# Tuning an antibody Fv against a CENP-V/GFA domain protein

The target is a CENP-V/GFA domain-containing protein from a marine metagenome, possibly one domain of a longer chain. Its site combines strands with neighbouring loops.

Target sequence: MEKSKKLKTDPHINLGSCLCGSVRFEISGAMSNIIFCHCTQCRKSTGNFVASVSVEKKYFNLIQDNKLKWYASSDEAERGFCSTCGSNLFWKPKQASYICVWAGSIDEPNDLKGEAHIFTAFAGNYYSIEDGLPQFEHDYPE

Starting Fv: VH: QVQLVQSGAEVKKPGSSVKVSCKASGGSFSKGLLMYSWVRQAPGQGLEWMGGILPFPGFANYAQKFQGRVTITADESTSTAYMELSSLRSEDTAVYYCARAEKFSALKVWGQGTTVTVSS VL: DIQMTQSPSSVSTSVGDRVTITCRASQDIYKELAWYQQKPGKAPKLLIYDATKLQSGVPSRFSGSGSGTDFTLTISTLQPEDFATYYCQQYLKYPWTFGGGTKVDIK

Predicted starting complex, target first:
Amino acid sequence: MEKSKKLKTDPHINLGSCLCGSVRFEISGAMSNIIFCHCTQCRKSTGNFVASVSVEKKYFNLIQDNKLKWYASSDEAERGFCSTCGSNLFWKPKQASYICVWAGSIDEPNDLKGEAHIFTAFAGNYYSIEDGLPQFEHDYPE
Amino acid sequence: QVQLVQSGAEVKKPGSSVKVSCKASGGSFSKGLLMYSWVRQAPGQGLEWMGGILPFPGFANYAQKFQGRVTITADESTSTAYMELSSLRSEDTAVYYCARAEKFSALKVWGQGTTVTVSS
Amino acid sequence: DIQMTQSPSSVSTSVGDRVTITCRASQDIYKELAWYQQKPGKAPKLLIYDATKLQSGVPSRFSGSGSGTDFTLTISTLQPEDFATYYCQQYLKYPWTFGGGTKVDIK
């Protein structure tokens, strides 16, 4: 196949950080649309449902990480946070090629848009979902 | 229209400390995650970033060269950022600027500078 | 730390000339670069941010270009008030660092 002459656009770089800036990262490739996760772990760890962006690990790079810590939230995944400011930033499954980045940590402007809500069976009683996006009581269907 | 007004010139002896103030007026002190940086300039030399603070919630970052000698603080009630440099040496003679920006942004607003002279 | 190298360190030039100042980062800083102008006895003034964007109130004869590691400030037609020292600065990560400066003097 011949083409590969820049048929893919120039790398679209998105930068991001925690609140205090001690964690700095780049995303050098495609970002998923936002999946809003209402699971209990997301609500307890972040203080509400989370806006999750999936990125292939090969496109994710830590620029500054000396205050980044990882909490093993299960045998299968860990959650990244800044030890200085407490910002919850990442969810990293051990057996997948992708990492999840919380959308609020990604610098603006960006082209992120919501796609769906998952684990709505565990949604907090203090809010309602009225944005018209698809809702799934469980994980995202295939 | 935000202005940053710094405290006046200081003459200090080696081994002492100096605390320079930077008062913000005409606008918000901490809304929008504003970072107040301290940048110094020795006579005839270039600009050197010393560190900065997000006044709310009080997070400071320091350049390694100054770690242990510099303390950067902020007082929300007076809209004032402070930089204290201890164990002064003659090479600390410089003009000390405060400047502010949003985090990871260019420094848009600068104070007038405070001359600190360290002499024996 | 990211080192910022400016060149030239000084230039003697005349009103009306085109002036080009370069800045090189020791690693990729994407577009996280600012240019400042400083006159003797005065605080620095922001000219260009995000490598190429002109700060409000800055004359259009100033322009910035580049990304990654190599950056340029250009003054298309030098005016009398442009004799000053110019600094680049990266804000990709802490510590923020400045170039050594470029003094633009009258010939």
């Amino acid at each position: 196949m011949e083409k590969s002459k820049k048929l893919k656009t120039d790398p679209h770089i998105n930068l991001g950080s925690c609140l205090c800036g001690s964690v700095r990262f780049e995303i050098s490739g495609a970002m998923s649309n936002i999946i809003f996760c209402h699971c209990t772990q997301c609500r307890k760890s972040t203080g509400n449902f989370v806006a999750s962006v999936s990125v292939e690990k090969k496109y994710f790079n830590l620029i500054q990480d000396n205050k980044l810590k990882w909490y093993a939230s299960s045998d299968e995944a860990e959650r990244g946070f800044c030890s200085t400011c407490g910002s919850n930033l990442f969810w990293k499954p051990k057996q997948a090629s992708y990492i999840c980045v919380w959308a609020g940590s990604i610098d603006e402007p960006n082209d992120l848009k919501g796609e769906a809500h998952i684990f709505t069976a565990f949604a907090g009683n203090y809010y309602s979902i009225e944005d018209g996006l698809p809702q799934f009581e469980h994980d995202y269907p295939e | 229209q935000v202005q940053l007004v710094q405290s006046g010139a200081e003459v200090k002896k080696p081994g002492s400390s100096v605390k320079v103030s930077c008062k913000a007026s005409g606008g918000s002190f901490s809304k929008g995650l504003l970072m107040y940086s301290w940048v110094r300039q020795a006579p005839g030399q270039g600009l050197e970033w010393m560190g900065g603070i997000l006044p709310f919630p009080g997070f400071a970052n320091y350049a390694q060269k100054f770690q242990g000698r510099v303390t950067i603080t902020a007082d929300e009630s007076t809209s004032t950022a402070y930089m204290e440099l201890s164990s002064l040496r003659s090479e600390d003679t410089a003009v000390y600027y405060c400047a502010r920006a949003e985090k990871f942004s260019a420094l848009k607003v600068w104070g007038q500078g405070t001359t600190v002279t360290v002499s024996s | 730390d990211i080192q910022m190298t400016q060149s030239p360190s000084s230039v003697s030039t005349s009103v009306g000339d085109r002036v080009t100042i370069t800045c090189r980062a020791s690693q990729d800083i994407y577009k996280e670069l600012a240019w400042y102008q400083q006159k003797p006895g005065k605080a620095p003034k922001l000219l260009i941010y995000d490598a190429t964007k002109l700060q409000s109130g800055v004359p259009s004869r100033f322009s910035g270009s580049g990304s990654g590691t190599d950056f340029t400030l250009t003054i298309s037609t030098l005016q009398p008030e442009d004799f000053a020292t110019y600094y680049c600065q990266q804000y990709l990560k802490y510590p923020w660092t400045f170039g050594g400066g470029t003094k633009v003097d009258i010939k």

The target's strands contribute I13, L15, S17, R24, E26, I63 and Q64, and its loops contribute L19, C20, G21, S22, T84 and D107. Numbering is sequential along each chain, not by an antibody scheme. Every structure and outcome here is a computed prediction, not a laboratory measurement. Each mutant is built on the running best, initially the starting Fv.

## Light-chain Y30->E

Light-chain Y30, in CDR-L1, rests against target I13, L15 and E26 and hydrogen-bonds to E26. Would you expect Y30->E to bind more tightly or more loosely than the running best?

Far more loosely, by prediction, and the mutant cannot be placed reliably on the target. Glutamate probably gives up hydrophobic contact while bringing a like charge close to target E26.

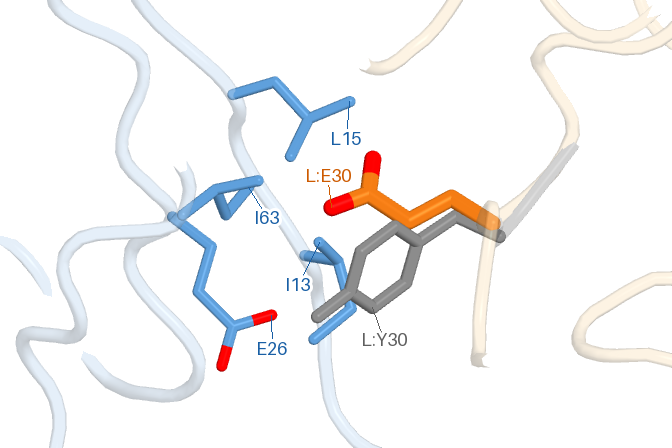
Light-chain Y30->E laid onto the earlier pose, with the old side chain gray, the new one orange, and target I13, L15, E26 and I63 blue. Only one of the repeated predictions is pictured each time, with dashes for its possible hydrogen bonds; a bond that most other predictions lack is treated as absent in the text.

## Heavy-chain F59->W / light-chain L92->M

Heavy-chain F59, in CDR-H2, meets target L19, C20, T84 and C85. Light-chain L92, in CDR-L3, touches target I63 and hydrogen-bonds through its backbone to target R24. Is binding preserved, improved or reduced following F59->W / L92->M?

Predicted binding is greatly reduced, and no dependable pose emerges. Tryptophan may be too bulky for these loops, though either substitution could be responsible.

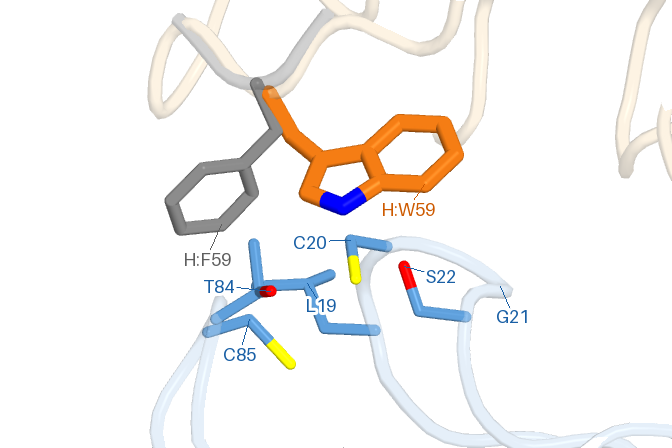
Heavy-chain F59->W laid onto the earlier pose, near target L19, C20, T84 and C85.

## Heavy-chain K103->L / light-chain K93->I

Heavy-chain K103, in CDR-H3, hydrogen-bonds to target S17 and the backbone of C18 and L19, and leans on L19. Light-chain K93, in CDR-L3, contacts target I63 and Q64. Would you agree that K103->L / K93->I makes a better binder?

The prediction agrees, and this mutant becomes the running best. Heavy-chain L103 loses the hydrogen bonds and only grazes target L19, C20 and G21. Light-chain I93 keeps lysine's partners and adds target R24, while light-chain Y94 gains contact with target S22. Removing a positive charge near that arginine may help, as may sparing a lysine the cost of shedding water, but the two effects cannot be separated.

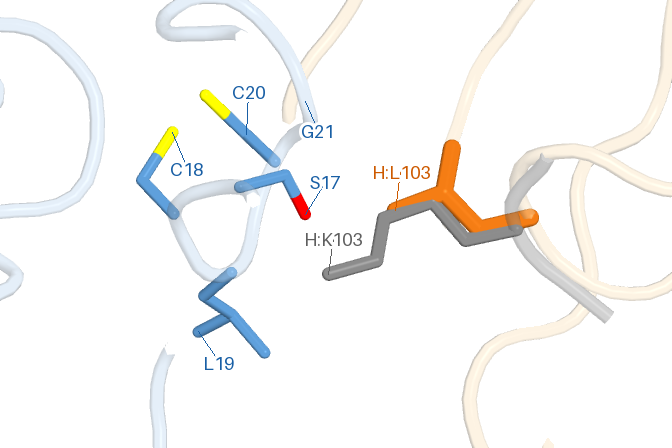
Heavy-chain K103->L beside target S17, C18, L19, C20 and G21.

## Heavy-chain F59->L / F104->L

Heavy-chain F59 now touches target C20, T84 and C85, while heavy-chain F104, in CDR-H3, lies against target S17, G21 and R24. Does F59->L / F104->L make the association less stable?

Yes, the modelled association is much less stable, and its geometry is uncertain. Leucine is also hydrophobic, so ring shape or size probably matters at one or both positions.

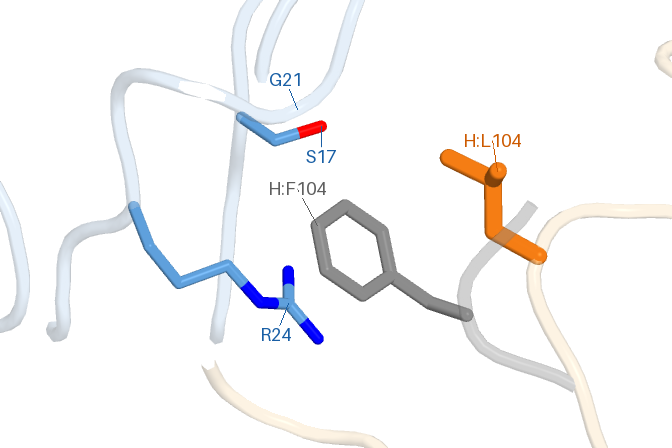
Heavy-chain F104->L laid onto the earlier pose, near target S17, G21 and R24.

## Heavy-chain F104->I

Here only heavy-chain F104, the ring against target S17, G21 and R24, changes. Is binding lower or higher after F104->I?

Far lower in the prediction, with no reliable placement. A flat ring can lie close over glycine and along arginine, a fit that branched isoleucine probably cannot reproduce.

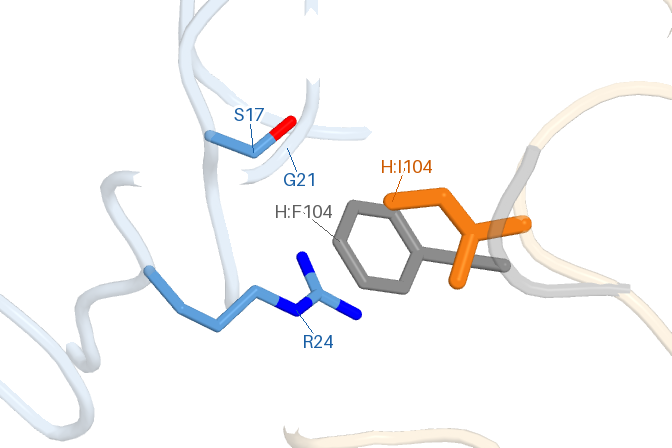
Heavy-chain F104->I laid onto the earlier pose, beside target S17, G21 and R24.

## Light-chain K31->R / L92->P

Light-chain K31, in CDR-L1, has no lasting target contact, whereas light-chain L92 touches target I63 and makes a backbone hydrogen bond to target R24. Does K31->R / L92->P bind more tightly or more loosely than the running best?

It is predicted to bind far more loosely, and its pose is unresolved. Proline is the likelier cause, since it constrains a backbone used at the interface, but it is not tested alone.

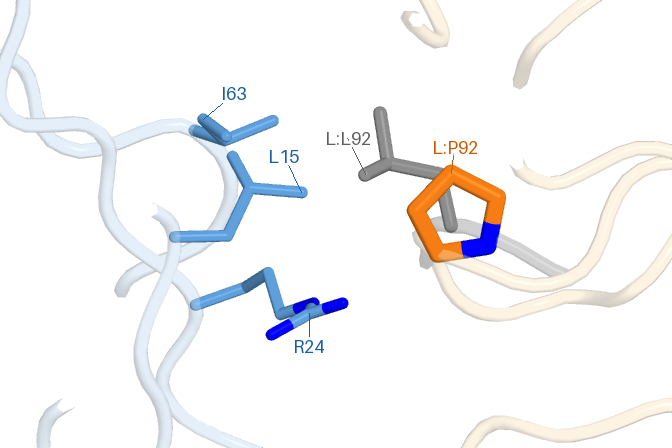
Light-chain L92->P laid onto the earlier pose, near target L15, R24 and I63.

## Heavy-chain N61->Y

Heavy-chain N61, in CDR-H2, just brushes target S22. Does N61->Y preserve, improve or reduce binding?

It sharply reduces predicted binding. So faint an original contact does not explain the loss, though there may be too little room for tyrosine.

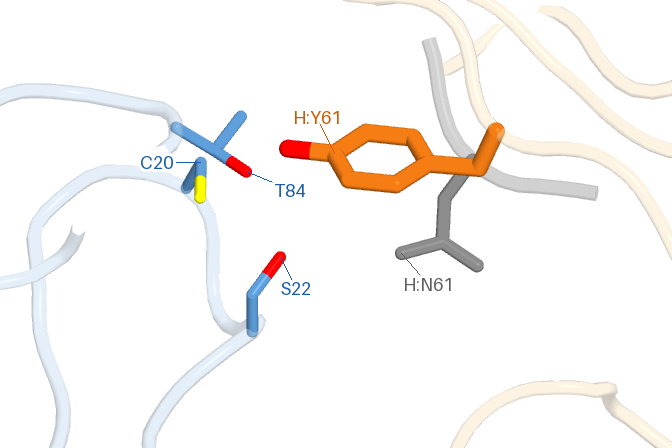
Heavy-chain N61->Y beside target C20, S22 and T84.

## Heavy-chain F59->I / F104->Y

Heavy-chain F59 sits against target C20, T84 and C85, and heavy-chain F104 against target S17, G21 and R24. Suppose someone calls F59->I / F104->Y a better binder than the running best: do you agree?

The prediction disagrees: it binds worse. Heavy-chain I59 keeps the same partners. Heavy-chain Y104 still meets target G21 and R24 and hydrogen-bonds to the G21 backbone, but loses S17. Heavy-chain N61 gains a hydrogen bond to target S22. The added bonds apparently fail to offset a poorer fit at one or both positions.

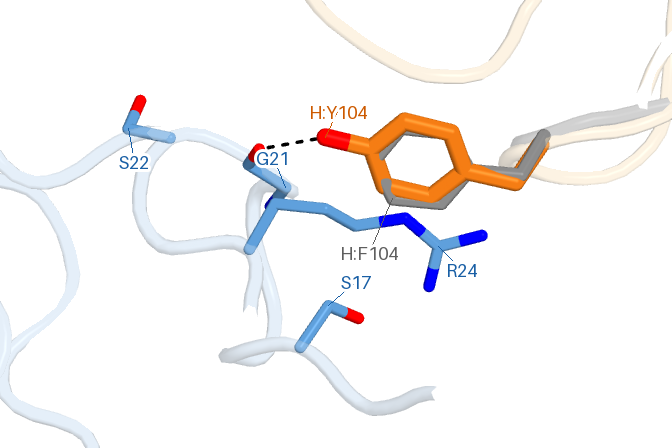
Heavy-chain F104->Y beside target S17, G21, S22 and R24.

## Light-chain E32->Y

Light-chain E32, in CDR-L1, touches target L15 and forms a salt bridge with target R24. Does E32->Y destabilize the association?

No, the computed association becomes more stable, and the substitution joins the running best. Light-chain Y32 still touches target L15 and now hydrogen-bonds to target R24. Its ring probably covers the leucine better while leaving the arginine a polar partner.

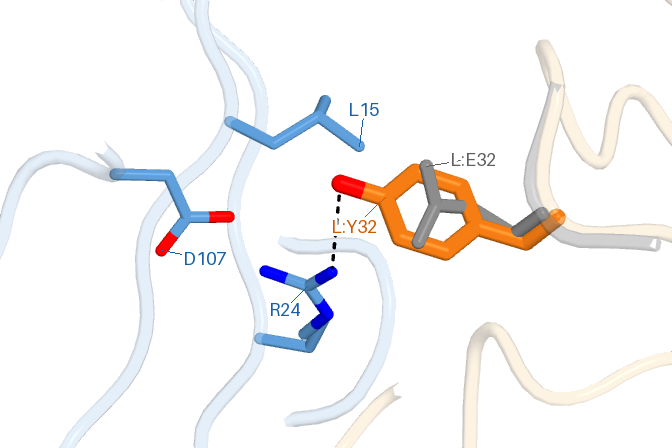
Light-chain E32->Y beside target L15, R24 and D107.

## Heavy-chain L54->I / P57->I

In CDR-H2, heavy-chain L54 contacts target C20. Heavy-chain P57, which touches target L19 in the starting Fv, now has no consistent partner. Is binding lower or higher after L54->I / P57->I?

Predicted binding is higher, and both substitutions carry forward. Heavy-chain I54 only skims target C20, while heavy-chain I57 settles against target L19 and C20. That added hydrophobic contact is a plausible reason, although neither substitution is isolated.

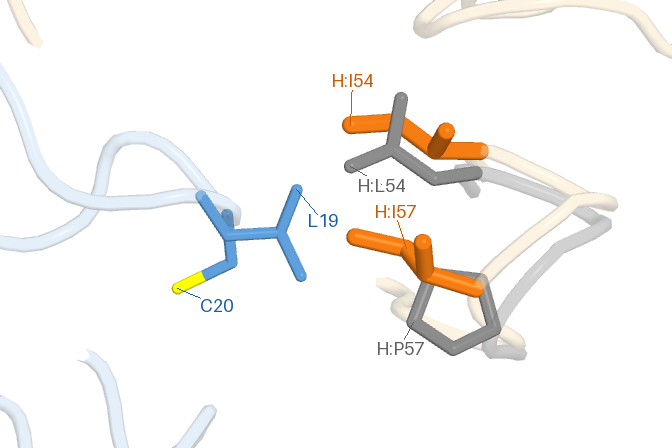
Heavy-chain L54->I / P57->I beside target L19 and C20.

## Heavy-chain I54->V / F59->M

Heavy-chain I54 skims target C20, and heavy-chain F59 now rests on target C20 and T84. Can you tell whether I54->V / F59->M tightens or loosens binding?

It loosens modelled binding greatly. Heavy-chain V54 falls out of steady contact, while heavy-chain M59 keeps both partners. Heavy-chain L103 gains packing against target C20, but light-chain I93 loses target I63. Flexible methionine and smaller valine may support the interface less firmly.

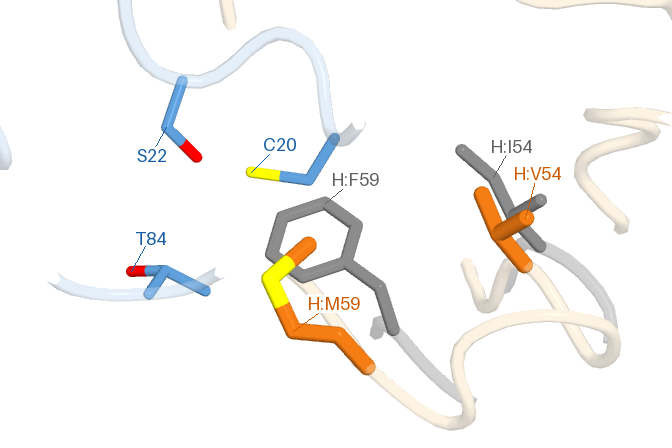
Heavy-chain I54->V / F59->M beside target C20, S22 and T84.

## Heavy-chain F59->Y / F104->T

Heavy-chain F59 meets target C20 and T84, and heavy-chain F104 covers target S17, G21 and R24. Following F59->Y / F104->T, is binding preserved, improved or reduced?

It is predicted to be heavily reduced. Heavy-chain Y59 keeps its contacts and hydrogen-bonds to target S22, and heavy-chain I54 gains packing against target C20. However, heavy-chain T104 disengages, and light-chain L92 and I93 both lose target I63. The missing CDR-H3 ring probably outweighs the gains.

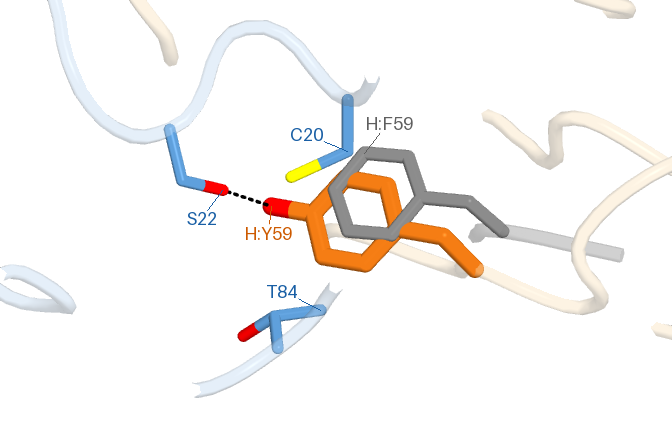
Heavy-chain F59->Y beside target C20, S22 and T84.

## Heavy-chain F104->G

Heavy-chain F104->G removes the side chain that meets target S17, G21 and R24. Would you accept the claim that this mutant outperforms the running best?

The prediction rejects it: binding is far worse. Glycine holds no steady contact, although heavy-chain L103 gains packing against target C20 and light-chain L92 against target R24. These neighbours apparently cannot stand in for the ring.

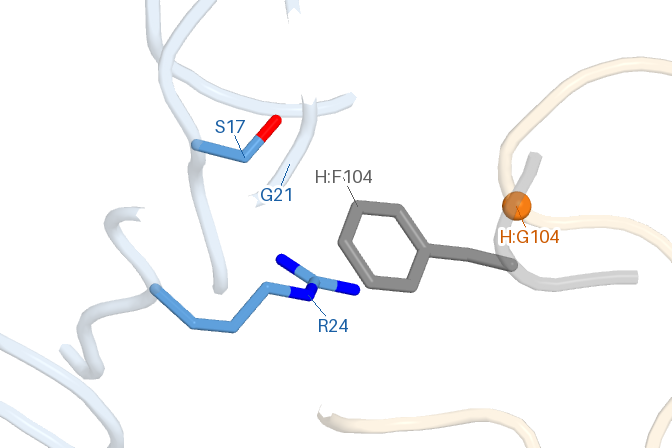
Heavy-chain F104->G beside target S17, G21 and R24.

## Heavy-chain L103->N

Heavy-chain L103 lightly touches target L19, C20 and G21. Does L103->N make the association less stable?

Yes, predicted stability falls. Asparagine finds no lasting partner and does not recover the original lysine's hydrogen bonds. Even glancing nonpolar contact seems useful beside this loop.

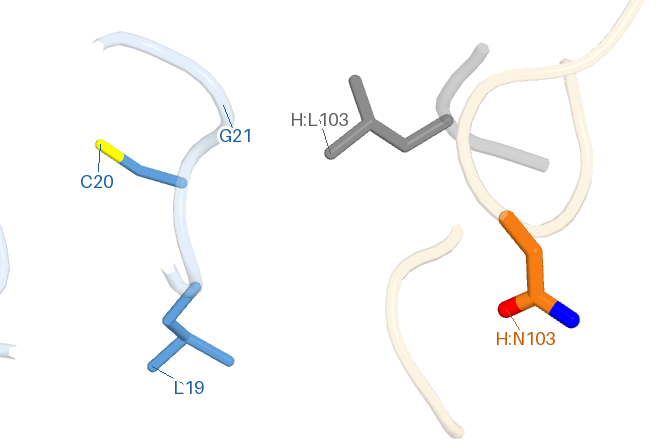
Heavy-chain L103->N beside target L19, C20 and G21.

## Light-chain Y30->L / Y32->G

Light-chain Y30 now spans target I13, L15, E26 and I63, hydrogen-bonding to E26. Light-chain Y32 touches target L15 and hydrogen-bonds to target R24. Is binding lower or higher after Y30->L / Y32->G?

Lower, as computed. Light-chain L30 retains only target L15 and E26, and light-chain G32 has no stable contact, though light-chain L92 picks up target L15. Losing the tyrosines' surface and hydrogen bonds probably explains the decline.

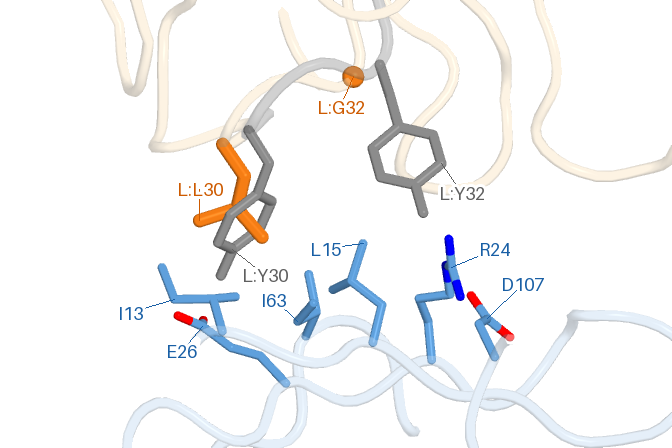
Light-chain Y30->L / Y32->G near target I13, L15, R24, E26 and I63.

## Heavy-chain I57->F / F59->L

Heavy-chain I57 contacts target L19 and C20, and heavy-chain F59 contacts target C20 and T84. Would I57->F / F59->L bind more tightly or more loosely than the running best?

Far more loosely, the prediction says. Heavy-chain F57 keeps only target L19, and heavy-chain L59 shifts to target C85. Heavy-chain N61 gains a hydrogen bond to target S22 and heavy-chain L103 gains packing against target C20, while light-chain Y30 loses target I63. Both substituted positions let go of target C20, which may account for the loss.

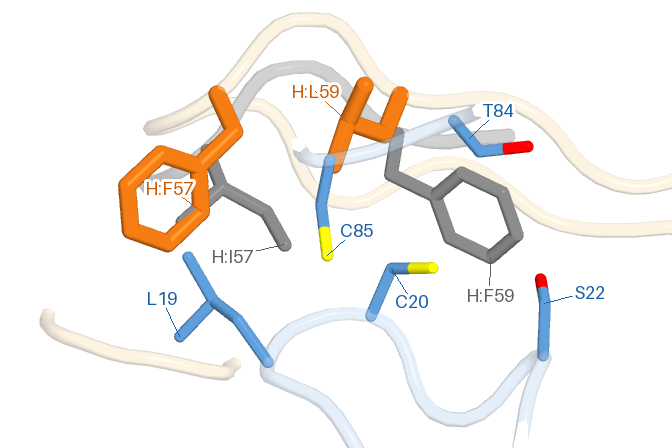
Heavy-chain I57->F / F59->L near target L19, C20, T84 and C85.

## The resulting design

The overall best carries heavy-chain L54->I / P57->I / K103->L and light-chain E32->Y / K93->I. It is predicted to bind far better than the starting Fv, with a confidently modelled interface.

Final sequence: VH: QVQLVQSGAEVKKPGSSVKVSCKASGGSFSKGLLMYSWVRQAPGQGLEWMGGIIPFIGFANYAQKFQGRVTITADESTSTAYMELSSLRSEDTAVYYCARAELFSALKVWGQGTTVTVSS VL: DIQMTQSPSSVSTSVGDRVTITCRASQDIYKYLAWYQQKPGKAPKLLIYDATKLQSGVPSRFSGSGSGTDFTLTISTLQPEDFATYYCQQYLIYPWTFGGGTKVDIK

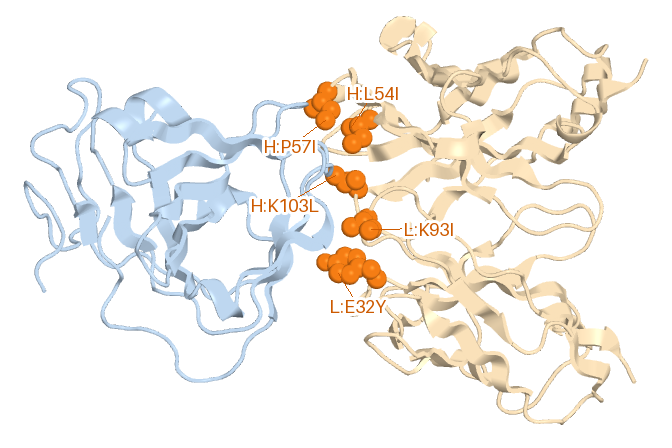
The final complex, with the target pale blue, the binder pale orange and the side chains that differ from the start as orange spheres.

## What this target wants from a binder

Over target S17, G21 and R24, the predictions favor phenylalanine at heavy-chain 104, where isoleucine or glycine alone costs a great deal. Around target L19, C20 and T84, they favor hydrophobic heavy-chain L33, I57 and F59. Every mutant replacing that F59 fares worse, although each carries a second substitution. At heavy-chain 103, leucine is preferred to asparagine.

Along the strands, the predictions favor light-chain Y30 and Y32, which cover target L15 and hydrogen-bond to target E26 and R24, respectively. Light-chain L92 and I93 supply nonpolar contact with target I63, while light-chain Y94, never varied, hydrogen-bonds to target C20 and Q64.

They argue against a negative charge facing target E26, a bulky ring at heavy-chain 61 and, less certainly, proline at light-chain 92. Overall, they favor well-fitted aromatic and aliphatic side chains over extra hydrogen bonds gained at the expense of that fit.